Biochemist: The target is an HMA domain-containing protein from Pentapetalae.

Its sequence is: MANVVEVKVGLHCEDCIKKILKAIKKIEDIETYNVDTQLNKVMVTGNVTTEQVIRVLQKIGKNATAWEDAETNK

The starting nanobody is: QLQLVESGGGLVQAGGSMRLSCAASGFTLDLETGWHRQAPGKQRELVAKIRGGDTDYDDSVKGRFTISRDNTKNTVYLQMNSLKVEDTAVYYCAAEPFVRTQYSPYWGQGTQVTVSS

The two are predicted to dock like this:
């Protein structure tokens, strides 16, 4: 069972982007990912949940919110 | 089209050597590029990676495998020496290109390496 998880997180520096890429690649059961630096969006697919992705990013000092919350600003 | 194509796999006797190639189409291999392997019934594991001039290896292959890059051919190589039966696996090339503001992974189709005793 594969889920699509999307979160908003700041992607303003290359070191930050590297840390985020490294962290999300450590998630087991991941199928693929996409980091969009223009939208500040991290997408992960696989047997993962939004809470798992947010937690992984919090461990490296990155505050992330579910993409649905970001959509409310439209 | 963004593609990675592996080649060079096959059958080799234990103690032998083999060189794998991974050629990229549609992007340049100037980012982190790596080789992974997956034996039947096991999880895919990282073997070696290269970024710029820096290399990193799994402990099980240190001293036996060498990763290198030829920018003029847009190709990454894995030189495998002193091969063991436990090196038998499908070997995959992976890269993480930056395309139009986005990072995402690309994998080759894999090349079989079989080491016989």
């Amino acid at each position: 069972m594969a889920n699509v998880v999307e979160v908003k997180v700041g992607l303003h520096c290359e070191d930050c982007i590297k840390k985020i890429l490294k962290a999300i690649k450590k998630i087991e059961d991941i199928e693929t990912y996409n980091v969009d630096t223009q939208l500040n969006k991290v997408m992960v697919t696989g047997n993962v949940t939004t809470e798992q992705v947010i937690r992984v990013l919090q461990k490296i000092g990155k505050n992330a919110t579910a993409w649905e919350d970001a959509e409310t600003n439209k | 089209q963004l593609q990675l194509v592996e080649s060079g796999g096959g059958l080799v006797q234990a103690g032998g050597s083999m060189r794998l190639s991974c050629a990229a189409s549609g992007f340049t291999l100037d980012l982190e590029t790596g080789w992974h392997r997956q034996a039947p019934g096991k999880q895919r594991e990282l073997v070696a990676k290269i970024r710029g001039g820096d290399t990193d290896y799994d402990d099980s292959v240190k001293g036996r495998f060498t990763i290198s890059r030829d920018n003029t051919k847009n190709t990454v190589y894995l030189q495998m020496n002193s091969l063991k039966v436990e090196d038998t696996a499908v070997y995959y090339c992976a890269a993480e290109p930056f395309v139009r503001t986005q990072y995402s992974p690309y994998w080759g189709q894999g090349t079989q390496v079989t080491v016989s005793s």

Where is the site?

Structural biologist: It spans a target helix bearing I17, K18, L21 and K25, a strand from T32 to D36, and loop residues T37 and Q38. Numbering is sequential along each chain, not an antibody scheme. All structures and outcomes here are computed rather than measured.

Biochemist: With the start as our baseline, how does T101→H change affinity?

Structural biologist: It probably raises it, and this candidate becomes the baseline. Either residue at this CDR3 position hydrogen-bonds through its backbone to target T37 and rests against Q38, so the contacts don't explain the gain.

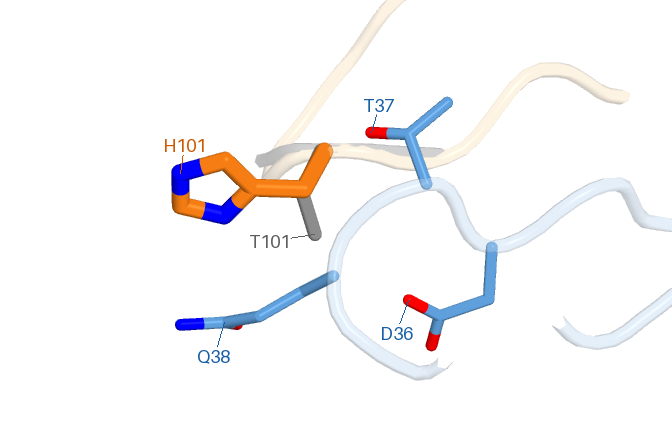
T101→H near target D36, T37 and Q38, with the old side chain gray, the new one orange and target residues blue. Dashes in these pictures mark polar contacts in a single prediction; the text goes by what most predictions agree on, which may be fewer bonds.

Biochemist: Is P105→F, also in CDR3, a gain or a loss?

Structural biologist: Seemingly a large loss. Proline lies against target Y33, whereas the phenylalanine candidate cannot be placed reliably. Its ring may be too bulky, or proline's rigidity may matter.

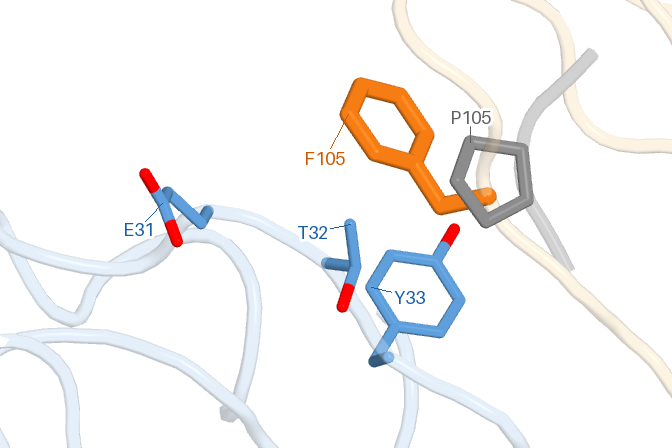
P105→F beside target E31, T32 and Y33.

Biochemist: Should P105→H be avoided?

Structural biologist: Yes, predicted binding drops sharply. Histidine still meets target Y33 and adds a backbone hydrogen bond to it, while binder Q43, S104 and W107 gain bonds to target D29, N34 and E31, respectively. Those additions leave the loss unexplained.

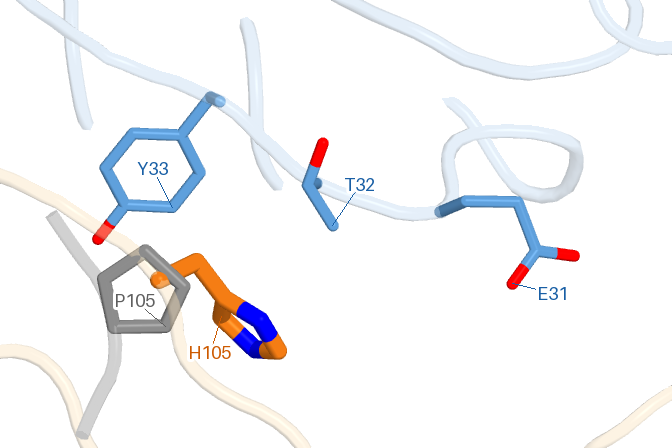
P105→H beside target E31, T32 and Y33.

Biochemist: Does Y103→L in CDR3 make a better or worse binder?

Structural biologist: A worse one, by prediction. Tyrosine contacts target I17, L21, V35 and T37. Leucine keeps only the L21 contact and the backbone bond to V35. Binder F98 gains contact with target T37, but binder Q102 loses its packing against target N34 and its bond to D36.

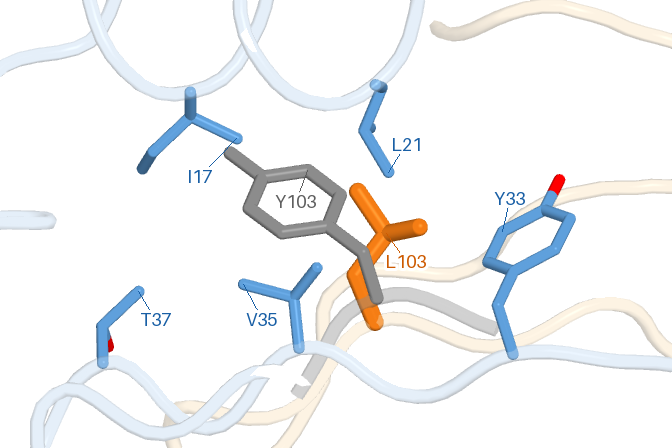
Y103→L among target I17, L21, V35 and T37.

Biochemist: What does the neighbouring mutation Q102→N do to affinity?

Structural biologist: It probably lowers it. Glutamine hydrogen-bonds to target N34 and D36. Asparagine touches both but bonds only to N34, perhaps because its amide has one carbon less reach.

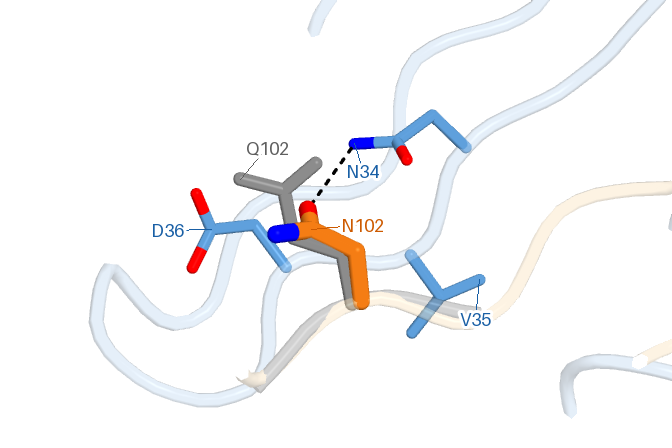
Q102→N beside target N34, V35 and D36.

Biochemist: Is R51→H in CDR2 a gain or a loss?

Structural biologist: Seemingly a wash, so arginine stays. It holds a positive charge near target K22 and K25. Histidine, mostly neutral, should ease that repulsion, but it only grazes target K18.

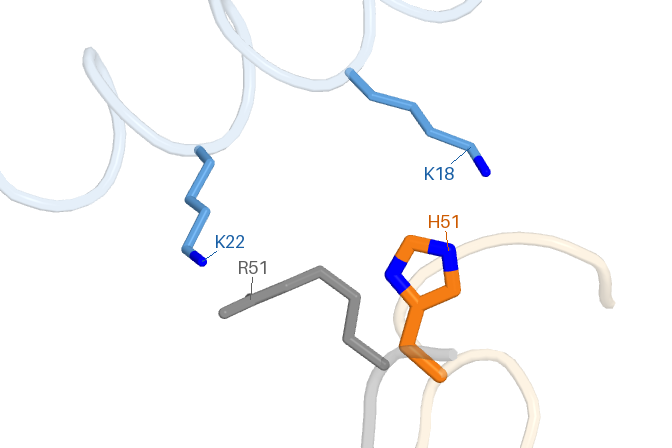
R51→H near target K18 and K22.

Biochemist: Should R51→D be avoided?

Structural biologist: No, it boosts predicted binding and joins the baseline. Aspartate forms a salt bridge with target K22. Given the histidine result, creating an attraction seems to matter more than simply removing the positive charge.

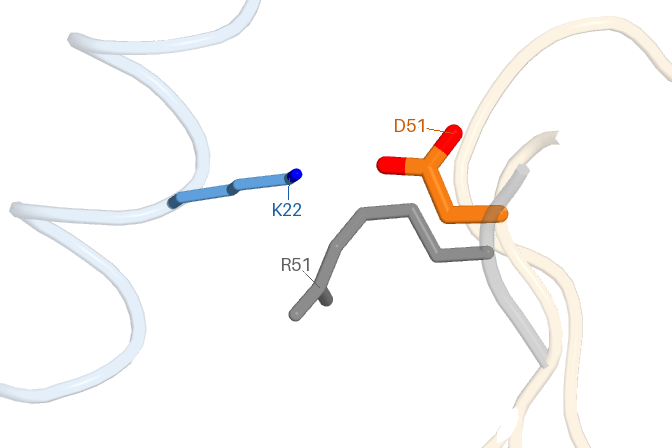
R51→D near target K22.

Biochemist: Does Q102→L make a better or worse binder?

Structural biologist: Likely worse. Leucine still lies against target N34 and D36, but its side chain cannot hydrogen-bond to either. This polar patch apparently wants a polar partner, and added contact between binder E96 and target L21 doesn't compensate.

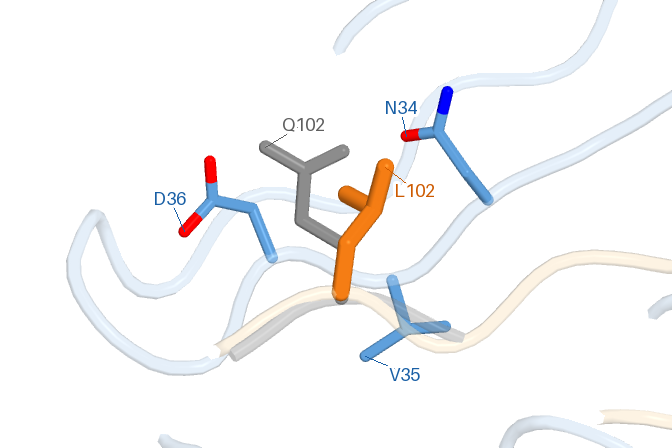
Q102→L beside target N34, V35 and D36.

Biochemist: How does D30→T in CDR1 change affinity?

Structural biologist: It probably leaves it unchanged, and the baseline keeps aspartate. That residue only brushes target K18, and threonine makes no lasting contact, so little seems at stake.

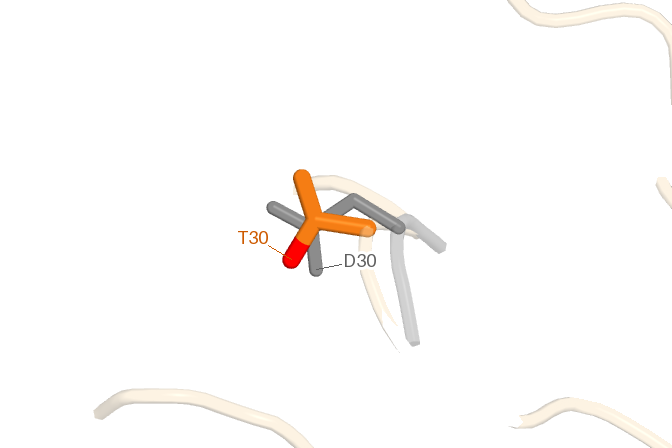
D30→T, with no target residue close enough to draw.

Biochemist: Is Y103→R a gain or a loss?

Structural biologist: Seemingly a heavy loss, with no trustworthy bound arrangement. Tyrosine covers the hydrophobic target residues I17, L21 and V35, and burying a charge there would plausibly be costly.

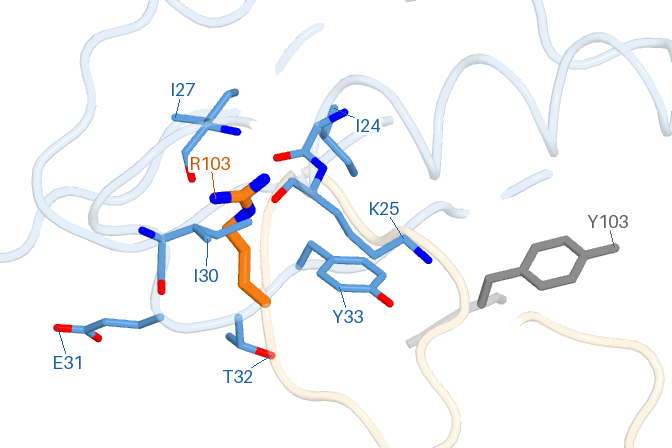
Y103→R laid onto the earlier design's pose, with target residues including I24, K25 and Y33.

Biochemist: Should F98→Q in CDR3 be avoided?

Structural biologist: Yes, modelled binding drops. Both residues merely skim target T37, but binder Y103 loses its packing against target V35. The phenylalanine ring may help support the loop's shape.

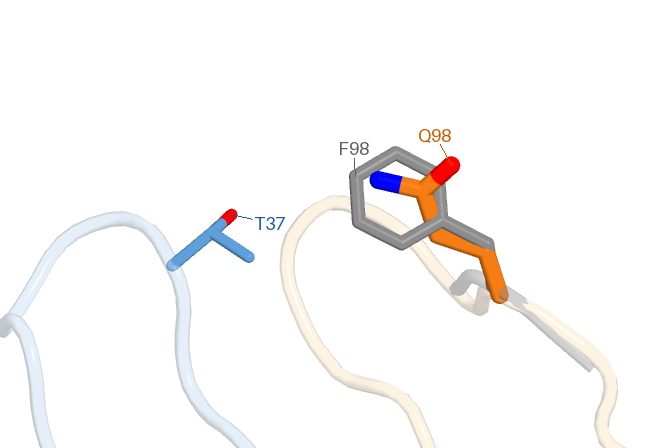
F98→Q near target T37.

Biochemist: Is the binder better or worse with E96→A in CDR3?

Structural biologist: It is predicted to be worse. Glutamate lies against target K25 and Y33, forming a salt bridge with the first and a hydrogen bond with the second. Alanine can supply neither and scarcely reaches Y33.

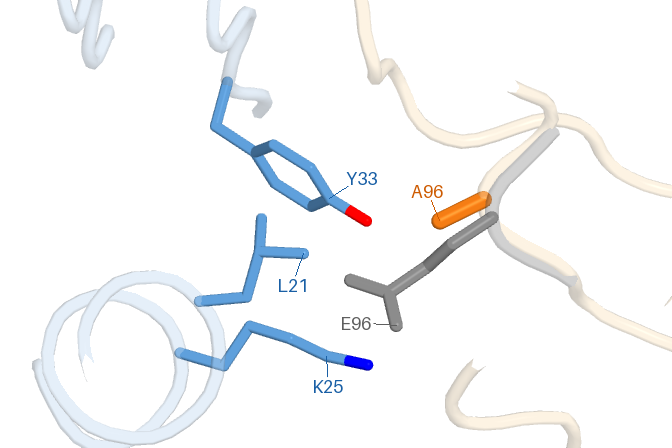
E96→A near target L21, K25 and Y33.

Biochemist: How does P105→V change affinity?

Structural biologist: It probably lowers it greatly. Valine contacts target T32 as well as Y33 and bonds to Y33's backbone. Binder S104 gains packing against target N34, while binder Y103 loses it against target V35. With three different replacements faring badly, I infer that proline's constrained backbone shapes CDR3.

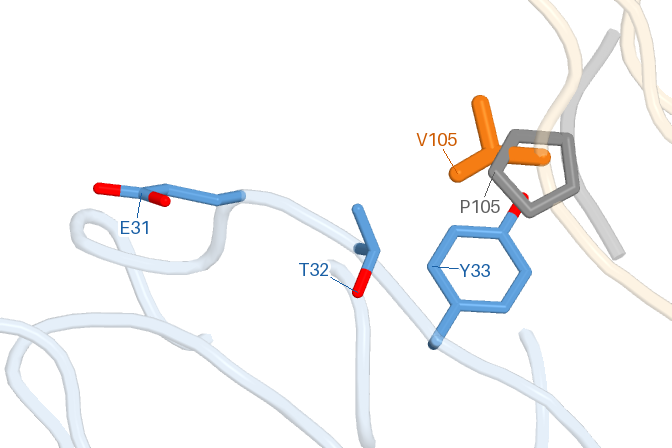
P105→V beside target E31, T32 and Y33.

Biochemist: Is Y103→I a gain or a loss?

Structural biologist: Seemingly a gain, and it enters the baseline. Isoleucine gives up target I17 and T37 but keeps L21, V35 and the backbone bond. Binder F98 and Q102 change contacts just as they do with leucine. Unlike that candidate, this one retains packing against target V35, and binder S104 gains hydrogen bonds to target N34 and the Y33 backbone. Branching nearer the backbone may suit this strand pairing.

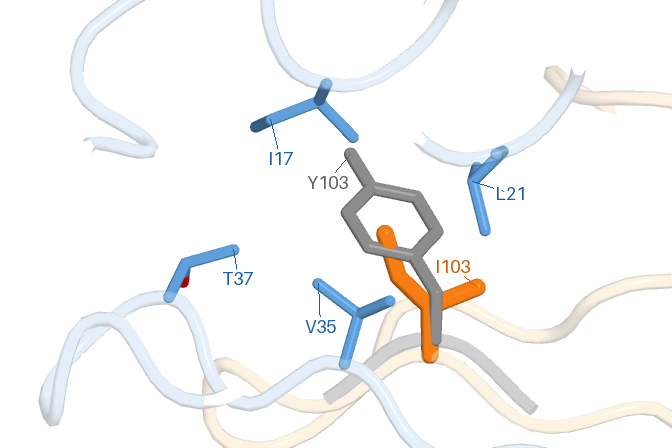
Y103→I among target I17, L21, V35 and T37.

Biochemist: Should L31→P in CDR1 be avoided?

Structural biologist: Yes, expected binding falls steeply. Leucine rests against target K18, while proline keeps no stable contact. It may also distort the loop.

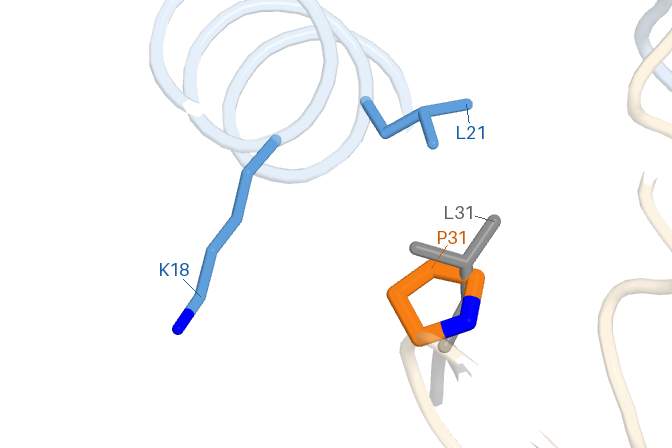
L31→P near target K18 and L21.

Biochemist: Does Q102→Y make a better or worse binder?

Structural biologist: Worse, in the prediction. Tyrosine stays against target D36 but loses glutamine's bond to N34. Binder S104 also trades both its hydrogen bonds for simple contact with target N34, suggesting that the ring disturbs this polar network.

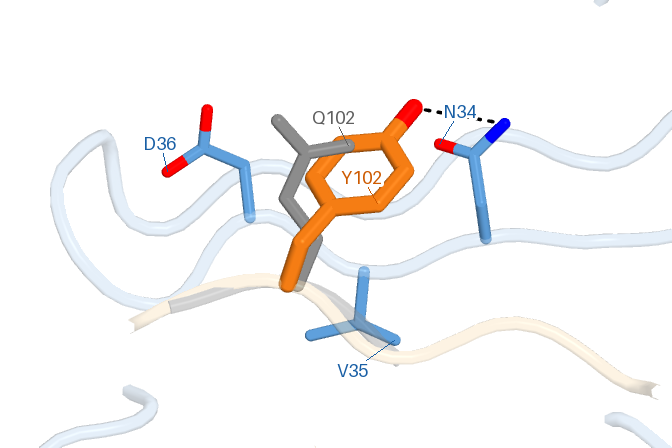
Q102→Y beside target N34, V35 and D36.

Biochemist: What does E32→I in CDR1 do to affinity?

Structural biologist: It probably lowers it a great deal. The salt bridge to target K25 disappears, and isoleucine finds no steady partner. Binder L31 leaves target K18, and binder S104 again swaps its bonds for packing, although binder Q102 regains its bond to target D36. The bridge may help seat the wider interface.

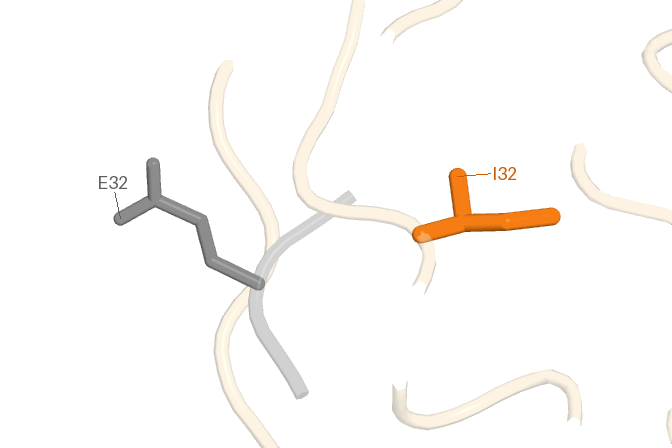
E32→I, with the old binder laid onto the new pose and no target residue close enough to draw.

Biochemist: Is F98→Y a gain or a loss?

Structural biologist: Seemingly neither, so phenylalanine stays. Both rings lie against target T37. Tyrosine adds a hydrogen bond to it, which may merely replace one with water.

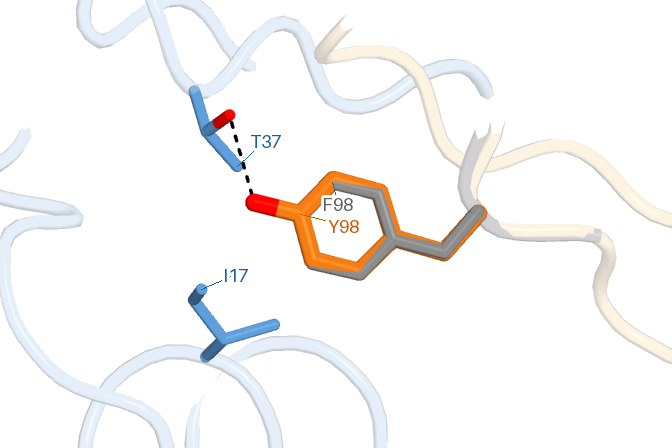
F98→Y near target I17 and T37.

Biochemist: Should H101→Q be avoided?

Structural biologist: Not necessarily; it is predicted to be neutral, and histidine stays. Glutamine preserves the contact with target Q38 and the bonds to T37, which use the binder's backbone and so need no particular side chain.

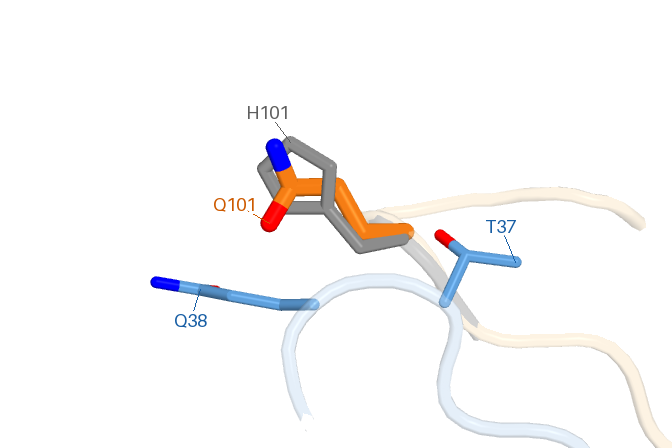
H101→Q beside target T37 and Q38.

Biochemist: Which candidate ranks best overall?

Structural biologist: The one carrying R51→D + T101→H + Y103→I. Its predicted binding is far better than the start's, and its interface is confidently modelled.

Its sequence is: QLQLVESGGGLVQAGGSMRLSCAASGFTLDLETGWHRQAPGKQRELVAKIDGGDTDYDDSVKGRFTISRDNTKNTVYLQMNSLKVEDTAVYYCAAEPFVRHQISPYWGQGTQVTVSS

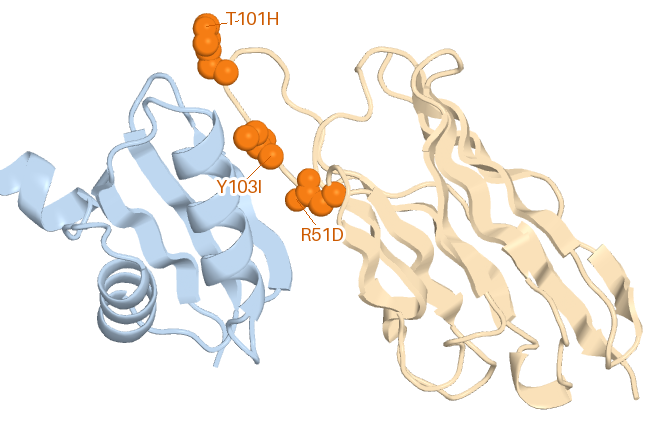
The final complex, with the target pale blue, the binder pale orange and the side chains of R51→D + T101→H + Y103→I as orange spheres.

Biochemist: What does this target want from a binder?

Structural biologist: The predictions favor acidic residues facing its lysines: binder E32 and E96 for target K25, and binder D51 for target K22. They also favor a CDR3 whose backbone bonds to target V35 and T37, with binder I103 against hydrophobic target L21 and V35, and binder Q102 and S104 bonding to target N34.

Elsewhere on the binder, they favor leucine at 31, an aromatic ring at 98, histidine or glutamine at 101, and proline at 105. They argue against making 32 or 96 nonpolar, putting proline at 31 or arginine or leucine at 103, shortening Q102 or removing its amide, and replacing P105, even when the replacement makes more contacts.